# Designing a nanobody against a peptidase C39 domain protein

The target is a peptidase C39 domain-containing protein from Hydrogenivirga caldilitoris, possibly just one domain of it. The site combines hydrophobic and aromatic strand residues with neighbouring loops and a helix. Everything here, structure and outcome alike, is a model's prediction: plausible, but never measured.

Target sequence: MRWLPFLFLFVIGCSHMDPKSGMYLPLGTYTGVATSVKVKVKTAQELKFTNVVRQKLDYSCGSATVATIFNYYLGVPVEEEKVTHRMFEIGDKEKIAQRKGFSLLDMKRFAESYRFKAYGIKTDIKGLVKLNKPAIVTVVIGNYKHFVVFRGVYKGRVFIADPAFGNTILTPEEFERIWYKNIALVIEPKEGKTDNKLAITEKDMQTVSAGYLRGELVHQMLPTYRYSTDF

Starting nanobody: QVQLQESGGGLVQAGGSLRLSCAASGSGFMIIAMGWYRQAPGKQRELVAAINRDGSTEYANSVKGRFTISRDNAANTVYLQMNSLKPEDTAVYYCNVEAYRSLLKELTYWGQGTQVTVSS

Predicted structure:
Amino acid sequence: MRWLPFLFLFVIGCSHMDPKSGMYLPLGTYTGVATSVKVKVKTAQELKFTNVVRQKLDYSCGSATVATIFNYYLGVPVEEEKVTHRMFEIGDKEKIAQRKGFSLLDMKRFAESYRFKAYGIKTDIKGLVKLNKPAIVTVVIGNYKHFVVFRGVYKGRVFIADPAFGNTILTPEEFERIWYKNIALVIEPKEGKTDNKLAITEKDMQTVSAGYLRGELVHQMLPTYRYSTDF
Amino acid sequence: QVQLQESGGGLVQAGGSLRLSCAASGSGFMIIAMGWYRQAPGKQRELVAAINRDGSTEYANSVKGRFTISRDNAANTVYLQMNSLKPEDTAVYYCNVEAYRSLLKELTYWGQGTQVTVSS
Repeated sequence: MRWLPFLFLFVIGCSHMDPKSGMYLPLGTYTGVATSVKVKVKTAQELKFTNVVRQKLDYSCGSATVATIFNYYLGVPVEEEKVTHRMFEIGDKEKIAQRKGFSLLDMKRFAESYRFKAYGIKTDIKGLVKLNKPAIVTVVIGNYKHFVVFRGVYKGRVFIADPAFGNTILTPEEFERIWYKNIALVIEPKEGKTDNKLAITEKDMQTVSAGYLRGELVHQMLPTYRYSTDF
Repeated sequence: QVQLQESGGGLVQAGGSLRLSCAASGSGFMIIAMGWYRQAPGKQRELVAAINRDGSTEYANSVKGRFTISRDNAANTVYLQMNSLKPEDTAVYYCNVEAYRSLLKELTYWGQGTQVTVSS
């Protein structure tokens, strides 16, 4: 009777793997020198949360989205815990406790306390594209209101930074279905600020382009009138 | 996948108490609701109690004032404190979890069930 743990233990003899992050490559096996080098790689979960502050608490998705904007759009390092604390200090503590969460107004007031211009808008996806800025939006999941960052649109896909699920891609129809009242909060960078780490990346562009081309090749072999993949 | 571990069932005399627990494990999910259903022989499965992510609760009328649902969000665990138990509370109790794996995909998970037997 063989155990999967013992098979895992035999693999340790050739490499040493940190079960939380990273792995070891056995370099000596290929060169005739018995050596090994630790090569740190990011997990799939770490990559999913690239430039996204992950929420730590059920009620803190508002704090996490504000922290995401501050760290990765405004270039102002802040921790989620400090954003939470500050919003409690500024806001109406009874309303926050009763609601069991922060509002867009709480987030607006937080940004204004750092002397950033912040304003709400009511618009559609075309309006968000013309704005060409990340924005905090409310989405509805079942009966639960959740905050995410709208990053942009590329080749008919909506890119979201989500404190719960990380970087996420939606169709415009899927985004519109969950978008609460078409309301967004915009926080403007101060004059001269240009580093937007929430912008659509080259990796994001490659992900969409690869999916599109694969679908096109399948349909080119058969006579069909479809123009896109079903993602 | 969400894995559910139920415990706390058994045999108890009428008027007694039991505490059921259900621990949800796994990653990549937002749990929106947790709760308990029960099914007595020859009857349909019915809601007993549920607790939402925002802390709001729902109870079947037959258990109000006797049963209390609570959750530990850090442990992803739901508890059902069952007091003043009656023979008609005898059933298999099923943990139920409603979760989202993404913004769009709702998944429903059921425990294997735990027997509660209330003797007169």

Numbering is sequential along each chain, not by an antibody scheme. At the start, the binder's CDR1 residues Met30 and Ile32 lie against the target's Ile141 and Tyr144. In CDR2, Arg53 forms a salt bridge with target Asp58. In CDR3, Tyr100 meets target Gly142, while Leu103 and Leu104 reach target Ile178 and its neighbours. Every edit is made in the binder, and each design is compared with its parent, the best design so far.

## 1. Isoleucine 32 to tyrosine

The model classes isoleucine 32 to tyrosine as strongly affinity-reducing. In the parent, this CDR1 side chain rests against target Ile141 and Tyr144. The variant cannot be placed reliably on the target, perhaps because the ring needs more room than this spot offers. Ile32 stays.

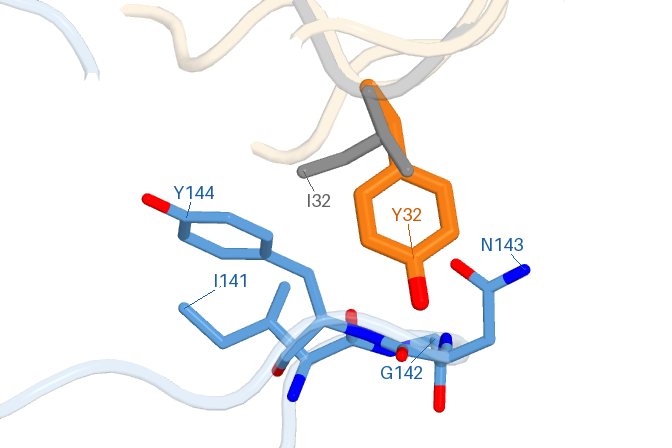
Isoleucine 32 to tyrosine near target Ile141 and Tyr144, with the old side chain gray, the new one orange and target residues blue. In every panel, a dashed line is a polar contact in that particular model; the text goes by what most predictions agree on, which may be fewer bonds.

## 2. Tyrosine 100 to methionine, leucine 103 to phenylalanine

With tyrosine 100 to methionine and leucine 103 to phenylalanine in place, predicted binding falls sharply. In the parent's CDR3, Tyr100 covers target Ile141 and Gly142 and hydrogen-bonds to the Gly142 backbone, while Leu103 nestles against target Ile141, Phe165 and Ile178. No dependable binding geometry emerges for the variant. Methionine lacks tyrosine's hydroxyl and phenylalanine adds bulk, but their effects cannot be separated. Both are dropped.

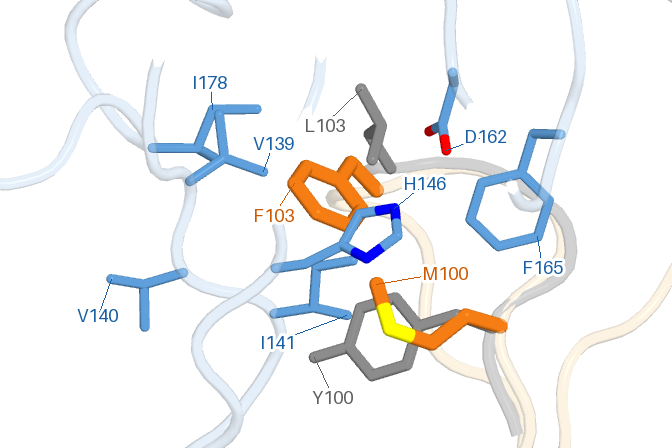
Tyrosine 100 to methionine and leucine 103 to phenylalanine near target Ile141, Phe165 and Ile178.

## 3. Arginine 53 to lysine, leucine 104 to threonine

Evaluated together, arginine 53 to lysine and leucine 104 to threonine help predicted binding. In CDR2, lysine keeps arginine's salt bridge to target Asp58 and its contact with Tyr144. In CDR3, threonine gives up target Leu170 and Ile178 but still meets Glu174, a charged neighbour that may suit a polar side chain. The binder also shifts, and neither edit can be credited alone. This design becomes the parent.

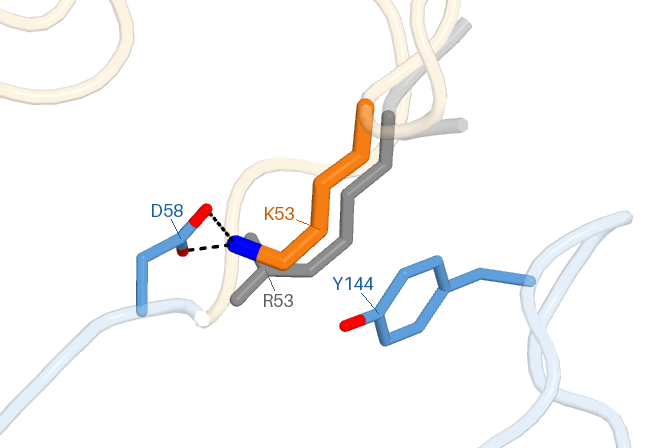
Arginine 53 to lysine beside target Asp58 and Tyr144.

## 4. Methionine 30 to serine

Methionine 30 to serine is classed as a large loss of predicted affinity. The parent's long, flexible CDR1 side chain lies along target Tyr144, His146 and Phe165. With serine, the model finds no convincing placement. A short polar group probably cannot cover these rings, and Met30 is kept.

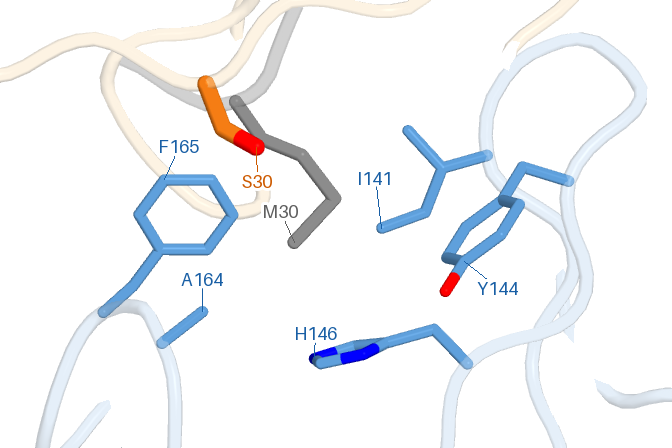
Methionine 30 to serine near target Tyr144, His146 and Phe165.

## 5. Isoleucine 32 to asparagine

With isoleucine 32 to asparagine, modelled binding drops steeply. Isoleucine sits firmly against target Ile141 and Tyr144, whereas asparagine only grazes Gly142, Asn143 and Tyr144 from a shifted position. Since tyrosine also fares poorly, this CDR1 position seems to need a compact, nonpolar shape. The parent stands.

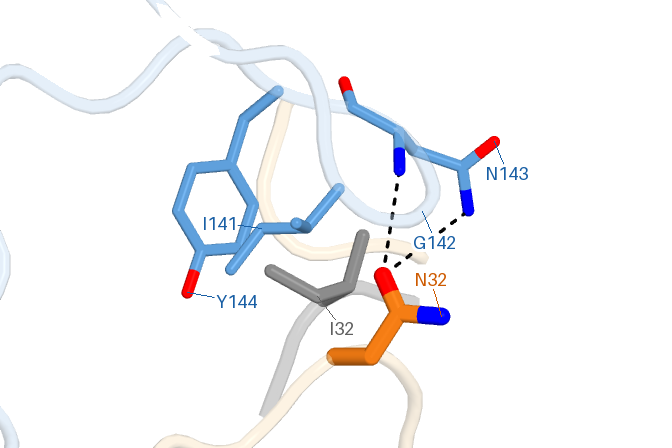
Isoleucine 32 to asparagine beside target Ile141, Gly142, Asn143 and Tyr144.

## 6. Serine 102 to leucine

When serine 102 to leucine is evaluated, it hurts predicted binding badly. This CDR3 serine only brushes target Phe165. Leucine could in principle pack against that ring, yet the complex is no longer predicted with confidence. There may be little room for a larger residue, and serine stays.

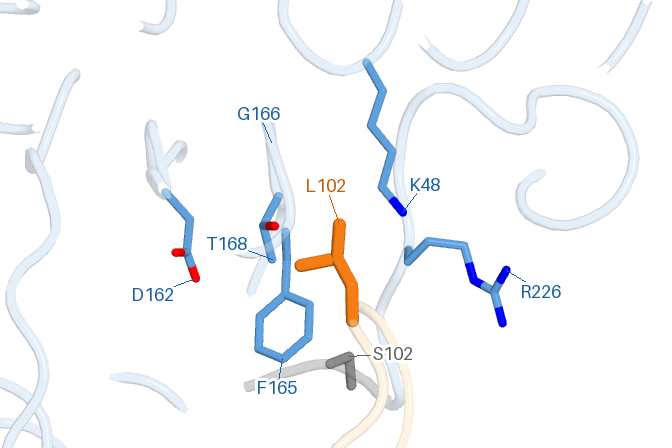
Serine 102 to leucine near target Asp162, Phe165 and Thr168.

## 7. Glycine 55 to leucine

The model classes glycine 55 to leucine as affinity-enhancing. Glycine in CDR2 hardly reaches target Lys100, but leucine packs against it, plausibly using the nonpolar stem of the lysine.

The binder resettles as well. Its Asn52 trades contact with target Asn143 for a hydrogen bond to the Gly142 backbone, its Ile32 gains Gly142, and its Asp54 meets target Tyr144. The benefit may come partly from this rearrangement. Leu55 is carried forward.

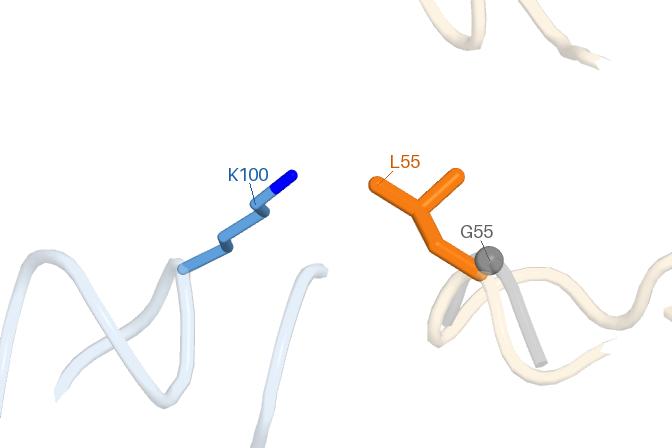
Glycine 55 to leucine beside target Lys100.

## 8. Serine 102 to arginine

With serine 102 to arginine in place, computed binding falls far below the parent's. Arginine makes only the same glancing contact with target Phe165, while the binder moves and its Asp54 leaves target Tyr144. Leucine and arginine differ in chemistry but both outsize serine, which points to size as the problem. The edit is discarded.

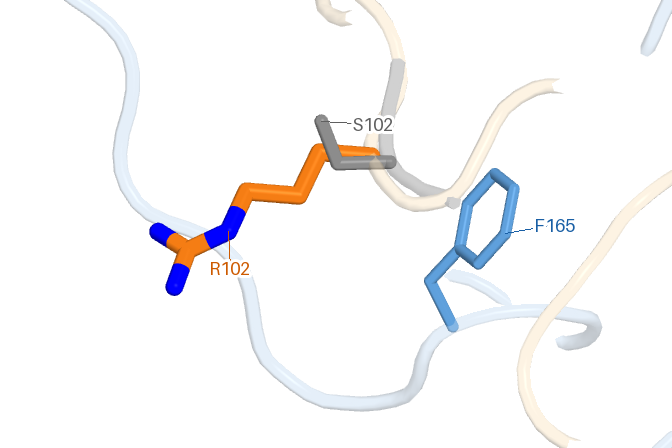
Serine 102 to arginine beside target Phe165.

## 9. Isoleucine 32 to leucine

Evaluation of isoleucine 32 to leucine shows heavy damage to predicted binding. Leucine still meets target Ile141 and Tyr144 but loses Gly142. As the binder shifts, its Asn52 loses the hydrogen bond to Gly142, its Asp54 leaves Tyr144, and its Leu55 leaves target Lys100. Even an isomer disturbs the fit, so isoleucine's exact shape, branched close to the backbone, appears to matter. Ile32 is retained.

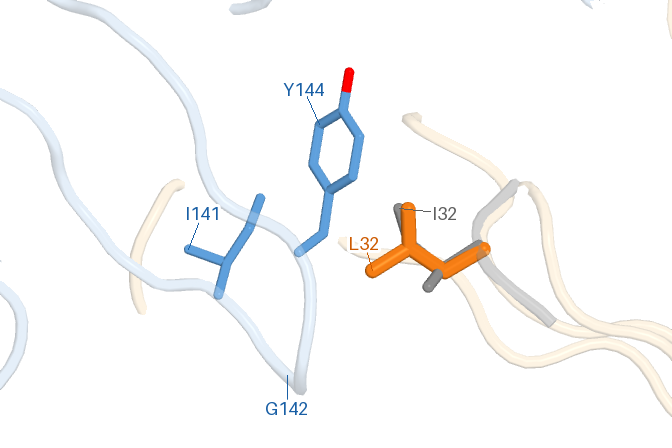
Isoleucine 32 to leucine beside target Ile141, Gly142 and Tyr144.

## 10. Asparagine 52 to glycine, aspartate 54 to serine

Asparagine 52 to glycine with aspartate 54 to serine is classed as affinity-reducing in the model. In CDR2, Gly52 loses the hydrogen bond to the target's Gly142 backbone, and Ser54 exchanges packing against target Tyr144 for a faint touch on Lys100. The binder moves, and its Ile32 also loses Gly142. Either shortened residue could be responsible, and neither is kept.

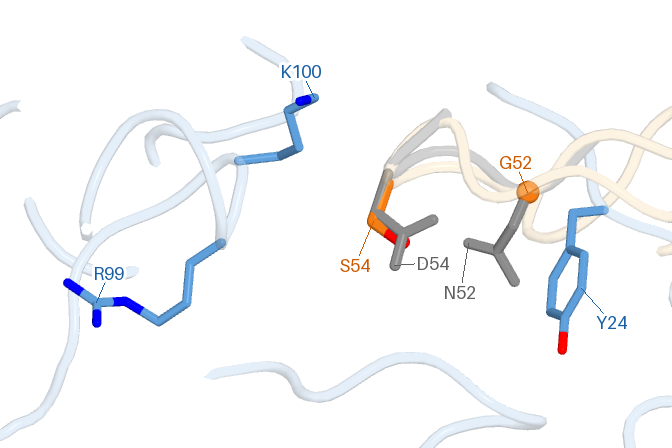
Asparagine 52 to glycine and aspartate 54 to serine, with target Tyr24, Arg99 and Lys100.

## 11. Lysine 53 to histidine

With lysine 53 to histidine, expected binding falls steeply. In this parent the CDR2 lysine lies against target Tyr144, and in earlier models it also pairs with Asp58. The variant has no trustworthy docked position. Histidine is shorter, stiffer and mostly uncharged, so it probably cannot do what lysine or arginine does. Lys53 remains.

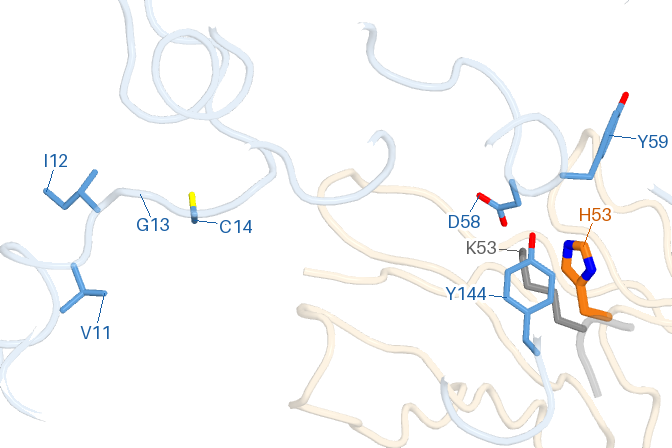
Lysine 53 to histidine near target Asp58, Tyr59 and Tyr144.

## 12. Leucine 103 to isoleucine

Evaluated alone, leucine 103 to isoleucine hurts predicted binding. Both CDR3 side chains contact target Ile141, Phe165, Leu170 and Ile178, so the local contacts do not explain the loss. The binder does shift, and its Met30 loses target Ile141, suggesting that shape here affects how CDR1 sits. Leucine is kept.

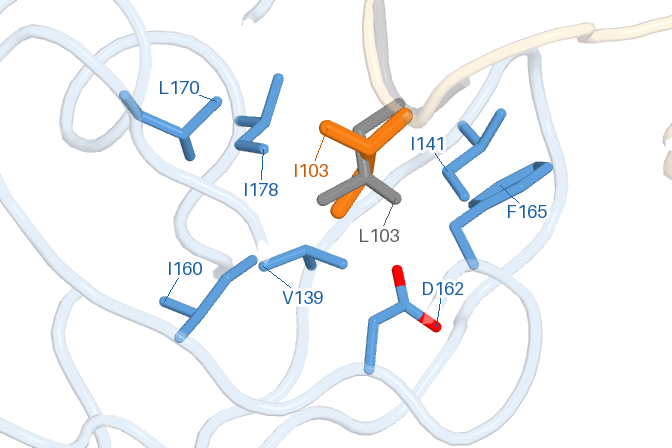
Leucine 103 to isoleucine among target Ile141, Phe165, Leu170 and Ile178.

## 13. Leucine 55 to valine

The model classes leucine 55 to valine as strongly affinity-reducing. The shorter CDR2 side chain loses target Lys100 and finds no lasting partner. The binder shifts, and both its Ile32 and Asn52 lose target Gly142. Being hydrophobic is apparently not enough, and reach may matter more. The parent is unchanged.

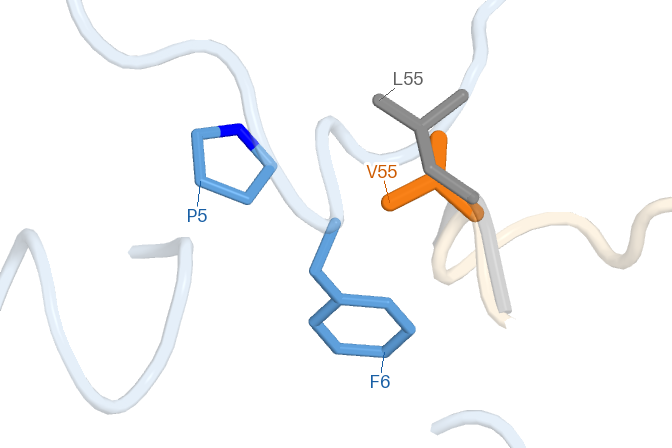
Leucine 55 to valine, with target Pro5 and Phe6.

## 14. Alanine 33 to asparagine

With alanine 33 to asparagine in place, predicted binding rises greatly. Alanine in CDR1 makes no consistent contact, whereas asparagine hydrogen-bonds to the backbone of target Gly142. Glycine has no side chain to shield its backbone, so a short amide can plausibly reach it without disturbing the neighbouring contacts. This design becomes the parent.

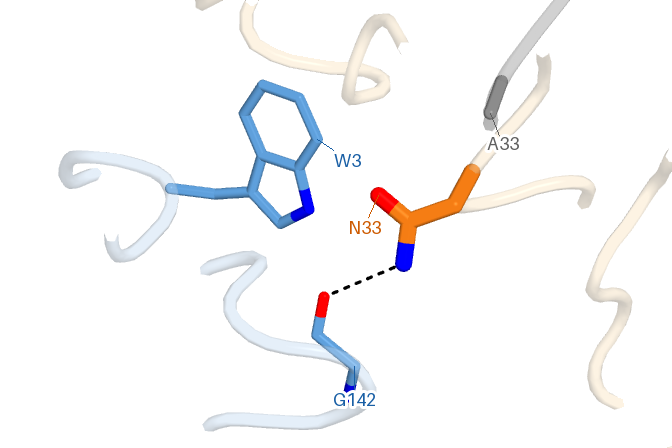
Alanine 33 to asparagine, with target Gly142 and Trp3.

## 15. Tyrosine 100 to threonine

On evaluation, tyrosine 100 to threonine severely hurts modelled binding. The CDR3 tyrosine covers target Ile141 and Gly142 and hydrogen-bonds to the Gly142 backbone. Threonine loses all of this and meets target Phe165 as the binder moves. Together with the earlier methionine design, which also altered position 103, this suggests that tyrosine's ring and long-reaching hydroxyl are hard to replace. Tyr100 stays.

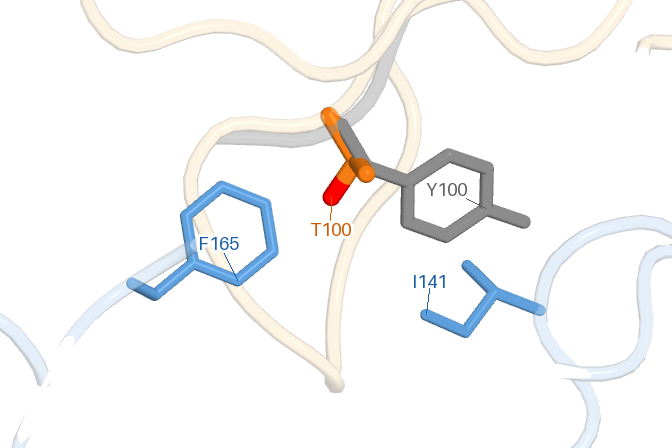
Tyrosine 100 to threonine near target Ile141 and Phe165.

## 16. Leucine 55 to arginine

Leucine 55 to arginine is classed as roughly affinity-neutral in the model. Packing against target Lys100 gives way to a close approach of like charges. However, the binder shifts and its framework Asn73 gains a hydrogen bond to target Asp58, which may offset the repulsion. Arginine's tolerance, set against glycine and valine, fits a preference for length at this CDR2 position. Leu55 is retained.

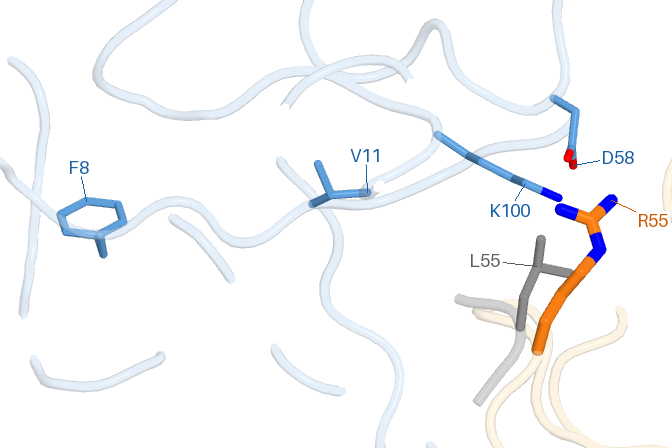
Leucine 55 to arginine near target Asp58 and Lys100.

## What this target wants from a binder

The best design overall is design 14, predicted to bind far better than the start, with a confidently modelled interface. It carries alanine 33 to asparagine, arginine 53 to lysine, glycine 55 to leucine and leucine 104 to threonine.

Final nanobody: QVQLQESGGGLVQAGGSLRLSCAASGSGFMIINMGWYRQAPGKQRELVAAINKDLSTEYANSVKGRFTISRDNAANTVYLQMNSLKPEDTAVYYCNVEAYRSLTKELTYWGQGTQVTVSS

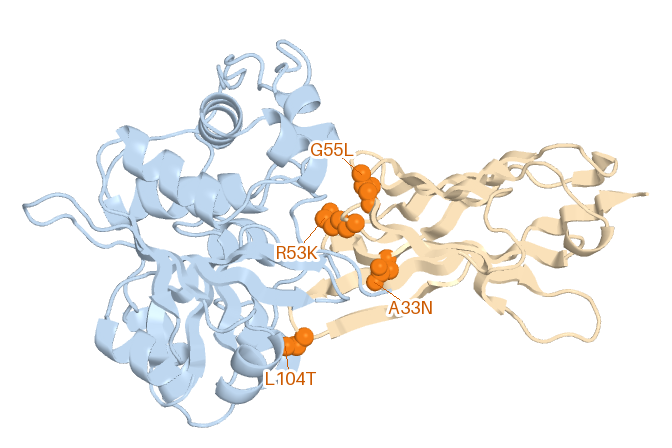
The final complex, with the target pale blue, the binder pale orange and the side chains that differ from the start as orange spheres.

The predictions favor a closely fitted nonpolar core around target Ile141. Binder Met30 spreads over the Tyr144, His146 and Phe165 rings, Ile32 fits against Ile141 and Tyr144, and Leu103 fills the patch that includes Leu170 and Ile178. They also favor hydrogen bonds to the target's Gly142 backbone, supplied by binder Asn33, Asn52 and Tyr100.

Around that core, the models favor a long, positive side chain at binder position 53, near target Asp58, and one at 55 that reaches target Lys100. Binder Asp54 rests against target Tyr144, and Thr104 suffices beside target Glu174, though neither is tested alone.

The predictions argue against enlarging binder Ser102, shortening Met30, Leu55 or Tyr100, and placing histidine at 53. Even swaps between leucine and isoleucine at 32 and 103 are best avoided, because this site appears to read shape as closely as chemistry.